# Designing a minibinder against the bS18 alanine N-acetyltransferase

The binder covers a patch of β-strands, bordering loops and one helix end on the [ribosomal protein bS18]-alanine N-acetyltransferase of Gammaproteobacteria. This surface mixes nonpolar side chains with polar and acidic ones. Every structure and binding outcome here is computed, and nothing has been measured.

Target sequence: MMKISTLKQSDLATAYLIEKLSHDFPWTERVFYGNQGEKYHNLKISVNNQIIGYAITQCVLDEATLFNIALHPDYQGKGYGRLLLEELIKELIKKGILTLWLEVRESNASALHLYDKLGFHQVTVRKDYYPAKKGREDALVLALTLFSDE

Starting design, a 79-residue minibinder: RETLEELIEAAARAARDEEIARRLREFKERIERGEYRRLPEREREARFLLAEREALRGVTNRPIRVELVRQLRRRFRSQ

Here is the predicted structure of the unmutated complex.
Amino acid sequence: MMKISTLKQSDLATAYLIEKLSHDFPWTERVFYGNQGEKYHNLKISVNNQIIGYAITQCVLDEATLFNIALHPDYQGKGYGRLLLEELIKELIKKGILTLWLEVRESNASALHLYDKLGFHQVTVRKDYYPAKKGREDALVLALTLFSDE
Amino acid sequence: RETLEELIEAAARAARDEEIARRLREFKERIERGEYRRLPEREREARFLLAEREALRGVTNRPIRVELVRQLRRRFRSQ
């Protein structure tokens, strides 16, 4: 059964294996473990009690930034990324967050399609932001307006 | 309930920085004169969000900041 819940300290070793499998340029273990704690709202997604992905989100004032999102390769392309993001958005709204920011490789067509469907808008570009196999790649900066009660 | 003008002044006082008030008033005036409505529909929210982020630089009192965002967005949507 699919479940979305808090990414806990005890989950990090397993989650980091997914990080290495799912990103061409994964975070180092130190950076991955360092993006945890009080100012974060980190979620995991599990199927049959097995972690299959996570989202690393930092909250500052009324803004949140999704720094990292990953699914295990065997679970990609099945709608789990959308489910994880939809739950993240719901929980950020409950925390009083008014804007969700993210950065994404300009080449990541599937993620861009998903973010567009969720209502993100491209705000700006960060030139040569990401490492790539040859040189560097631009990041697109996207934002989603989150609504709470009037 | 505080007006947008009162909130702008409160933000500048809380930060001890009058430049915040000038920047927020300028942003408020850009919204009110329809600057974002004149953009193509696909660009309006993106341009507004970028300008909002810049206008709020240095506003760190969260209750004031949240209410500023709500009132500024309300005016943006009513255009």

The binder meets the target with helices 3 and 4. Each step alters the current lead, the best design so far, and is judged against it. All swaps are in the binder.

## Step 1

What does Arg62→Phe do in helix 4?

Prediction: The effect is strongly negative, with no reliable complex modelled. Arg62 rests against target Leu61 and hydrogen-bonds to the backbone of Leu61, Lys95 and Gly96. A phenyl ring cannot donate those bonds, which probably explains the loss.

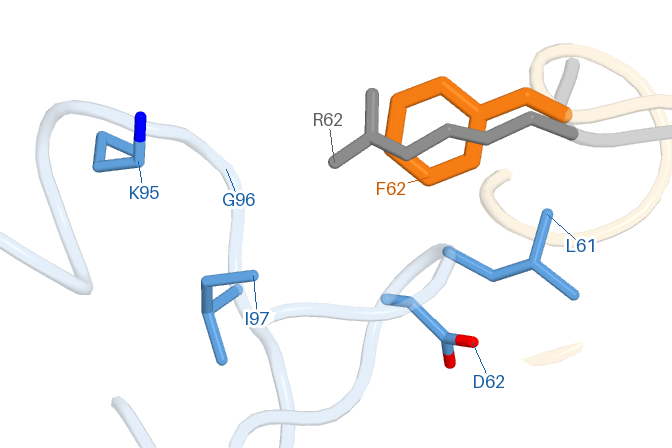
Arg62→Phe near target Leu61, Lys95 and Gly96, with the old side chain gray, the new one orange and target residues blue. Each close-up shows one of several predicted models, with close polar atoms joined by dashes; some don't hold up in repeat predictions, and the text doesn't count them.

## Step 2

How does Leu49→Met + Arg73→Leu fare?

Prediction: The result is strongly negative, and the binder's placement becomes uncertain. Leu49, in helix 3, only grazes target Trp101, Ala143 and Thr145. Arg73, in helix 4, lies against target Leu98 and hydrogen-bonds to its backbone and to Thr99. Leucine cannot make such bonds, but either swap could be responsible.

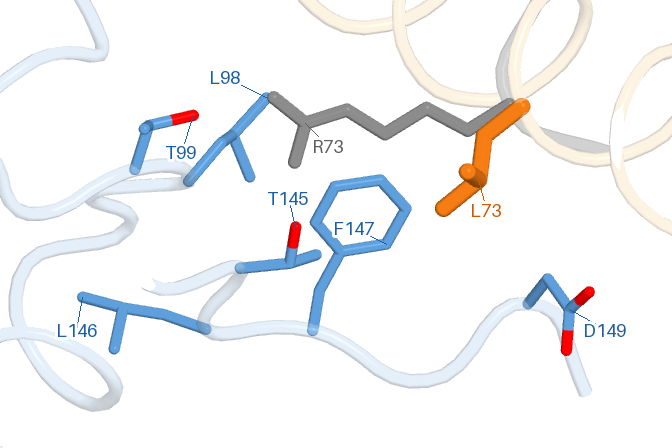
Arg73→Leu near target Leu98 and Thr99.

## Step 3

What follows from Leu49→Phe alone?

Prediction: A large negative effect follows, with no dependable binding mode. Leucine's light contact with target Trp101, Ala143 and Thr145 need not mean there is spare room, and a rigid ring may not fit.

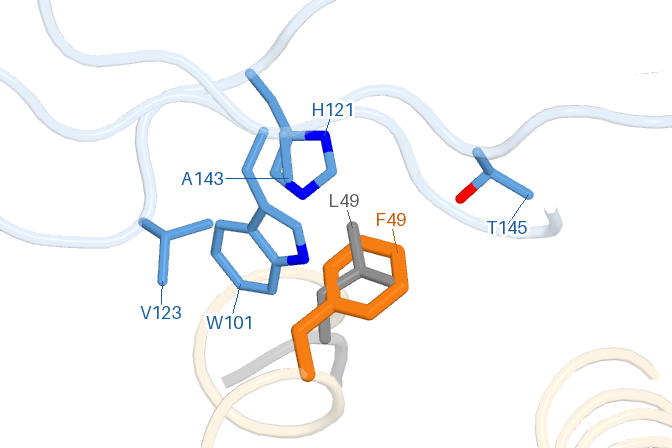
Leu49→Phe near target Trp101, Ala143 and Thr145.

## Step 4

What happens with Glu45→Asn in helix 3?

Prediction: The effect is plainly negative. Glu45 leans on target His121 and hydrogen-bonds to Thr145. The shorter, neutral asparagine keeps the His121 contact and hydrogen-bonds there instead, apparently a poorer arrangement than reaching Thr145.

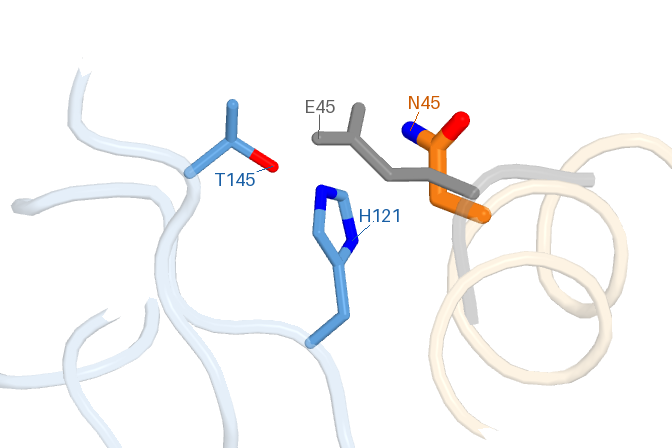
Glu45→Asn beside target His121 and Thr145.

## Step 5

How does Leu50→Phe fare in helix 3?

Prediction: The effect is plainly positive, and this variant becomes the current lead. Both side chains pack against target Val123. With the partner unchanged, the gain may come from the broader ring covering that nonpolar spot more fully.

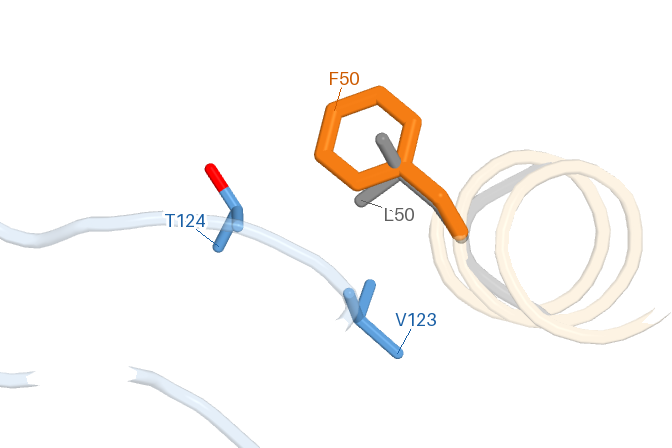
Leu50→Phe beside target Val123 and Thr124.

## Step 6

What does Arg47→Val + Arg70→Ser do?

Prediction: It has a strongly negative effect, leaving no trustworthy complex. Neither Arg47 in helix 3 nor Arg70 in helix 4 touches the target consistently, so contacts do not explain this. Valine and serine both favor helices less than arginine does, which might matter.

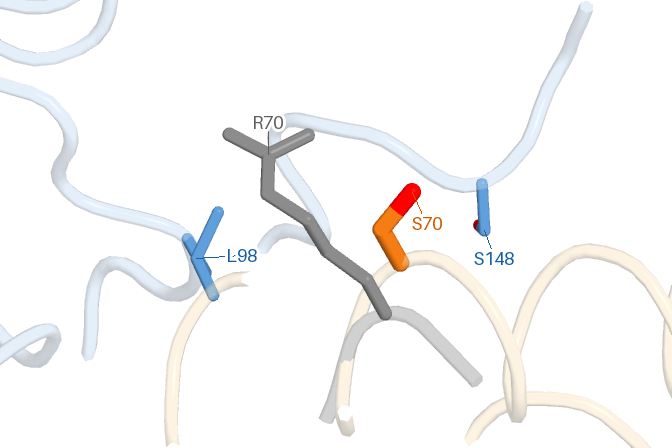
Arg70→Ser near target Leu98 and Ser148.

## Step 7

What comes of Glu52→Arg + Arg53→Glu in helix 3?

Prediction: The pair has a plainly positive effect, and both swaps join Phe50 in the current lead. Previously, Glu52 only brushes target Thr99, while Arg53 forms a salt bridge with Glu63 and packs against Trp101. Now Arg52 takes over the bridge and hydrogen-bonds to Thr99. Glu53 keeps the Trp101 contact, despite sitting near the like-charged Glu63.

Elsewhere, binder Leu49 gains contact with target Val123, Val66 with Asp62, and Val69 with Phe147, while binder Arg73 loses its hydrogen bonds to Leu98 and Thr99. The relocated positive charge may seat the binder better, but neither swap can be credited alone.

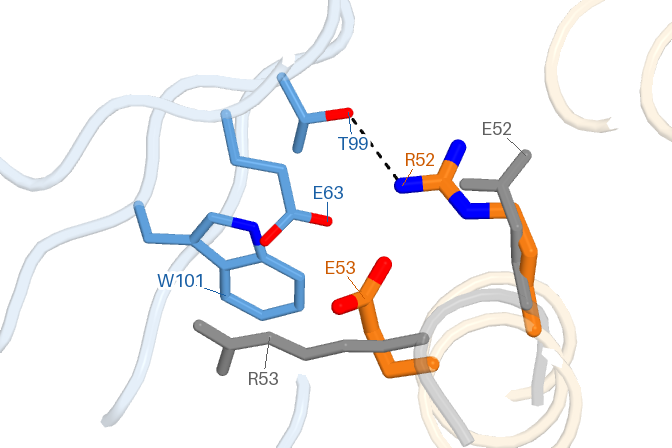
Glu52→Arg + Arg53→Glu beside target Glu63, Thr99 and Trp101.

## Step 8

How does Arg65→Ser fare in helix 4?

Prediction: The outcome is strongly negative, and the model finds no settled pose. Arg65 packs against target Leu61 and Asp62 and forms salt bridges with Asp62 and Glu63. Serine lacks the charge and reach that this acidic spot seems to need.

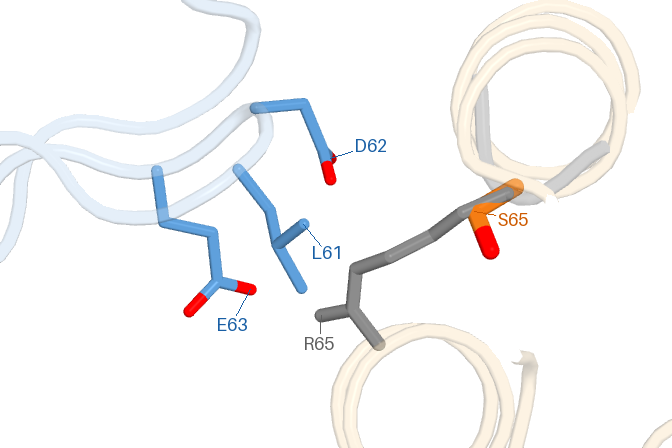
Arg65→Ser, overlaid on the lead's pose, near target Leu61, Asp62 and Glu63.

## Step 9

What is the effect of Glu45→Leu + Arg77→Tyr?

Prediction: It is strongly negative, with no reliable docking. Leucine cannot keep Glu45's hydrogen bond to target Thr145. Arg77, late in helix 4, now lies against target Asp149, bonding to its backbone and pairing with its charge, and tyrosine cannot replace that salt bridge. Either loss could contribute.

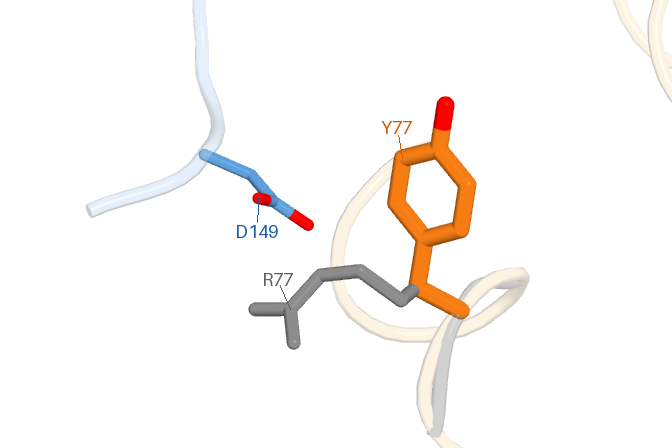
Arg77→Tyr, overlaid on the lead's pose, near target Asp149.

## Step 10

What does Glu53→Trp + Arg70→Lys do?

Prediction: The effect is strongly negative. Trp53 still touches target Trp101 and removes the like charge near Glu63, while Lys70 keeps the Phe147 contact that Arg70 makes in the current lead. Binder Arg73 trades its hydrogen bond to target Thr145 for packing there and a salt bridge with Asp149. These modest shifts do not readily explain so large a drop.

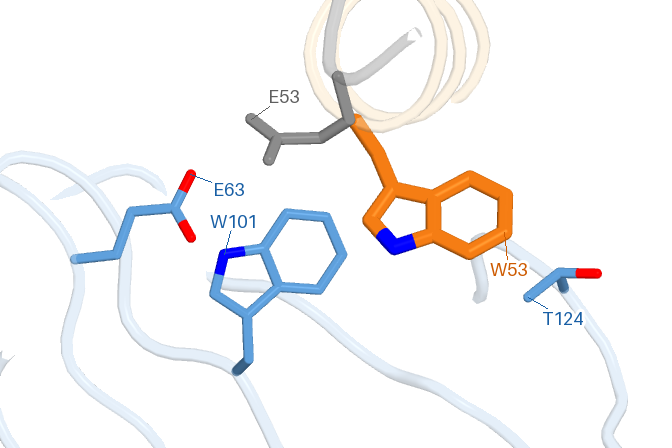
Glu53→Trp near target Glu63, Trp101 and Thr124.

## Step 11

What happens with Ala46→Leu in helix 3?

Prediction: A strongly negative effect appears, and the pose is no longer dependable. Ala46 skims target Gln122 and Val123. The helix may pass too close to this strand to admit a larger side chain.

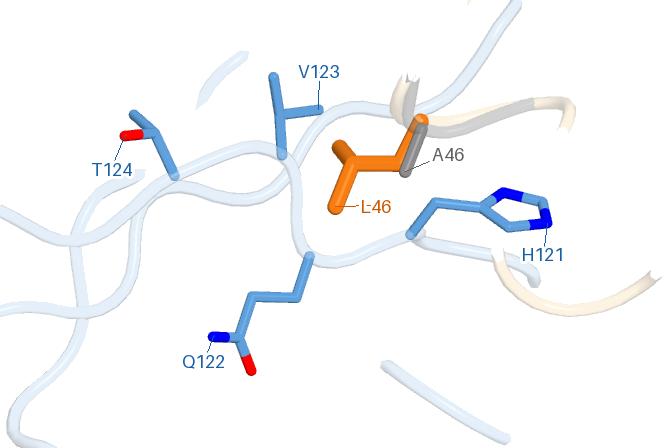
Ala46→Leu, overlaid on the lead's pose, near target Gln122 and Val123.

## Step 12

How does Arg65→Met fare?

Prediction: This swap is strongly negative, giving no credible complex. Methionine is long enough that it might pack against target Leu61, but it cannot form salt bridges with Asp62 and Glu63. Together with serine's result, this suggests that charge matters here.

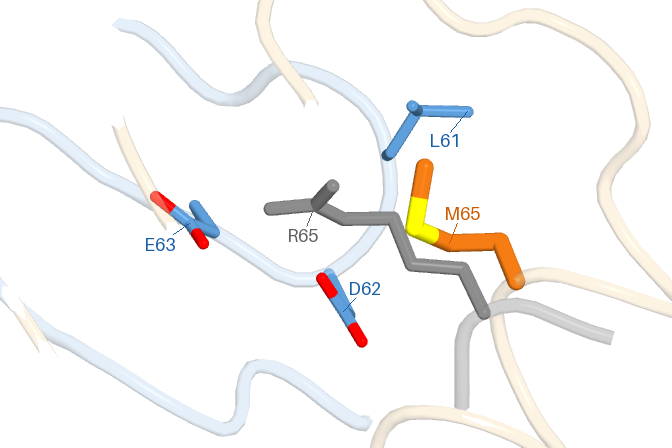
Arg65→Met near target Leu61, Asp62 and Glu63.

## Step 13

What follows from Ala46→Tyr + Arg65→Asn?

Prediction: The combined effect is strongly negative, and the placement is unresolved. Tyrosine adds bulk beside target Gln122 and Val123, while asparagine removes the charge facing Asp62 and Glu63. Both echo earlier losses, though their shares cannot be separated.

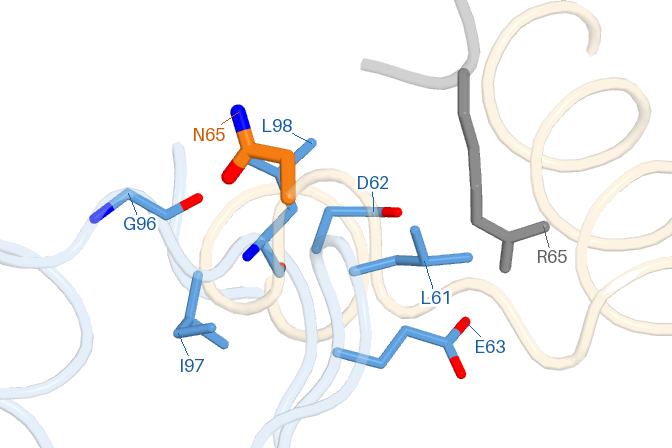
Arg65→Asn, overlaid on the lead's pose, near target Leu61, Asp62 and Glu63.

## Step 14

What does Asn61→Arg + Val66→Lys do?

Prediction: The effect is large and negative, with no secure pose. Binder Asn61, in the loop before helix 4, has no lasting target contact. Val66, within that helix, packs against target Asp62 and Leu98. A long, charged lysine may suit Leu98 poorly, although the loop swap could also be responsible.

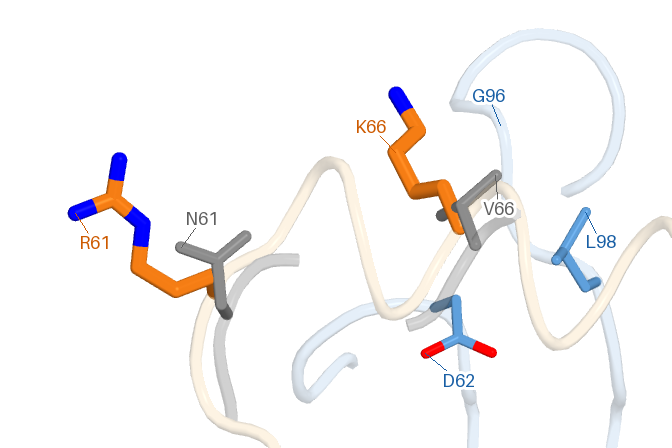
Asn61→Arg + Val66→Lys, overlaid on the lead's pose, near target Asp62, Gly96 and Leu98.

## Step 15

How does Arg62→Lys + Arg70→Ala fare?

Prediction: The result is strongly negative, and no convincing complex emerges. Lysine keeps the charge but lacks the branched guanidinium group with which Arg62 can bond to the backbone of target Lys95 and Gly96. Alanine removes most of the side chain resting on target Phe147. Either change might be costly.

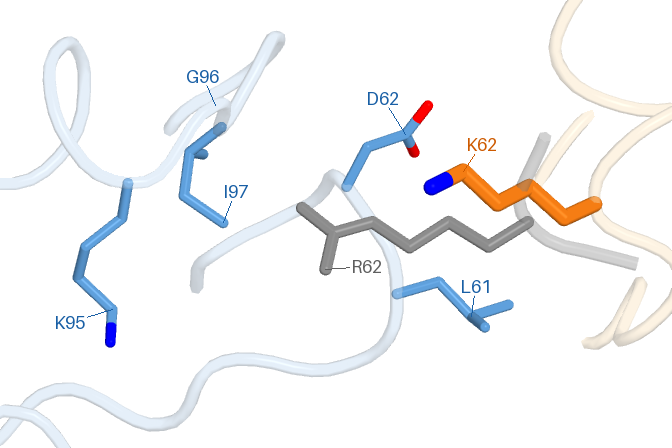
Arg62→Lys near target Leu61, Lys95 and Gly96.

## Step 16

What happens with Glu53→Phe alone?

Prediction: The effect is strongly negative, with the binding mode left uncertain. Phenylalanine would remove the like charge near target Glu63 and offer Trp101 an aromatic partner. Yet designs with arginine or glutamate here fare better than those with either ring, suggesting that the site prefers a flexible, polar side chain.

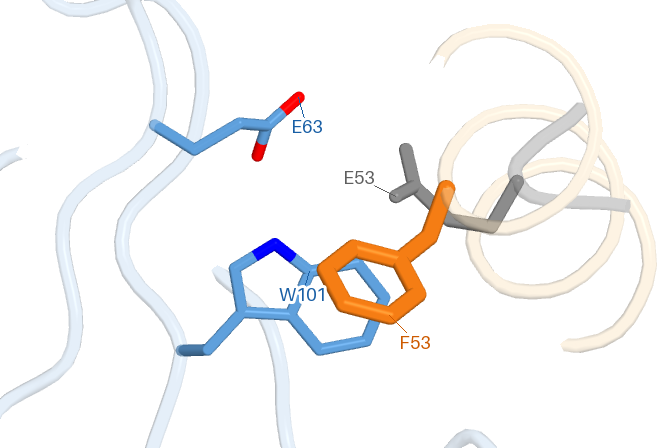
Glu53→Phe near target Glu63 and Trp101.

## Step 17

What does Val59→Asp do in the loop before helix 4?

Prediction: It has a strongly negative effect, and no pose is modelled with confidence. Val59 makes only glancing contact with target Leu61, too little to explain the result. Aspartate might disturb the binder's loop or be repelled by the acidic surface nearby.

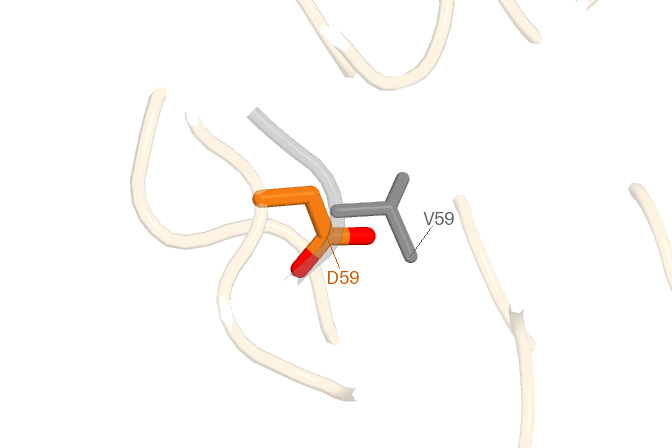
Val59→Asp, overlaid on the lead's pose, with no target residue close enough to draw.

## What this target wants from a binder

The best design overall carries Leu50→Phe + Glu52→Arg + Arg53→Glu. Its predicted effect relative to the start is strongly positive, and its interface is modelled with confidence.

Final sequence: RETLEELIEAAARAARDEEIARRLREFKERIERGEYRRLPEREREARFLFAREEALRGVTNRPIRVELVRQLRRRFRSQ

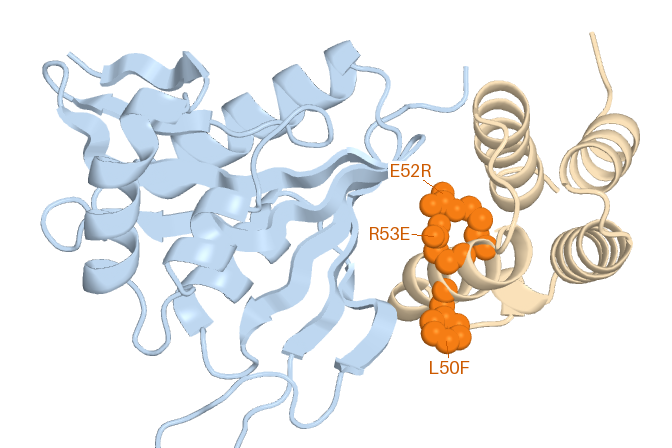
The final complex, with the target pale blue, the binder pale orange and side chains that differ from the start as orange spheres.

On binder helix 3, the predictions favor Glu45 reaching target Thr145, a small Ala46, and Leu49 and Phe50 over target Val123, with Phe50 also touching Thr124. They favor Arg52 facing target Glu63 and Thr99, paired with Glu53 against Trp101.

On helix 4, they favor Arg62 bonding to the target backbone at Lys95 and Gly96, and Arg65 pairing with target Asp62 and Glu63. Compact, nonpolar Val66 and Val69 cover target Leu98, while Arg70, Arg73, Arg74 and Arg77 line the region of Thr145, Phe147 and Asp149. Evidence for these valines and later arginines is weaker, since none is swapped alone.

The predictions disfavor neutral residues at binder positions 62 and 65, asparagine at 45, bulk at 46, aromatic rings at 49 or 53, and aspartate at 59.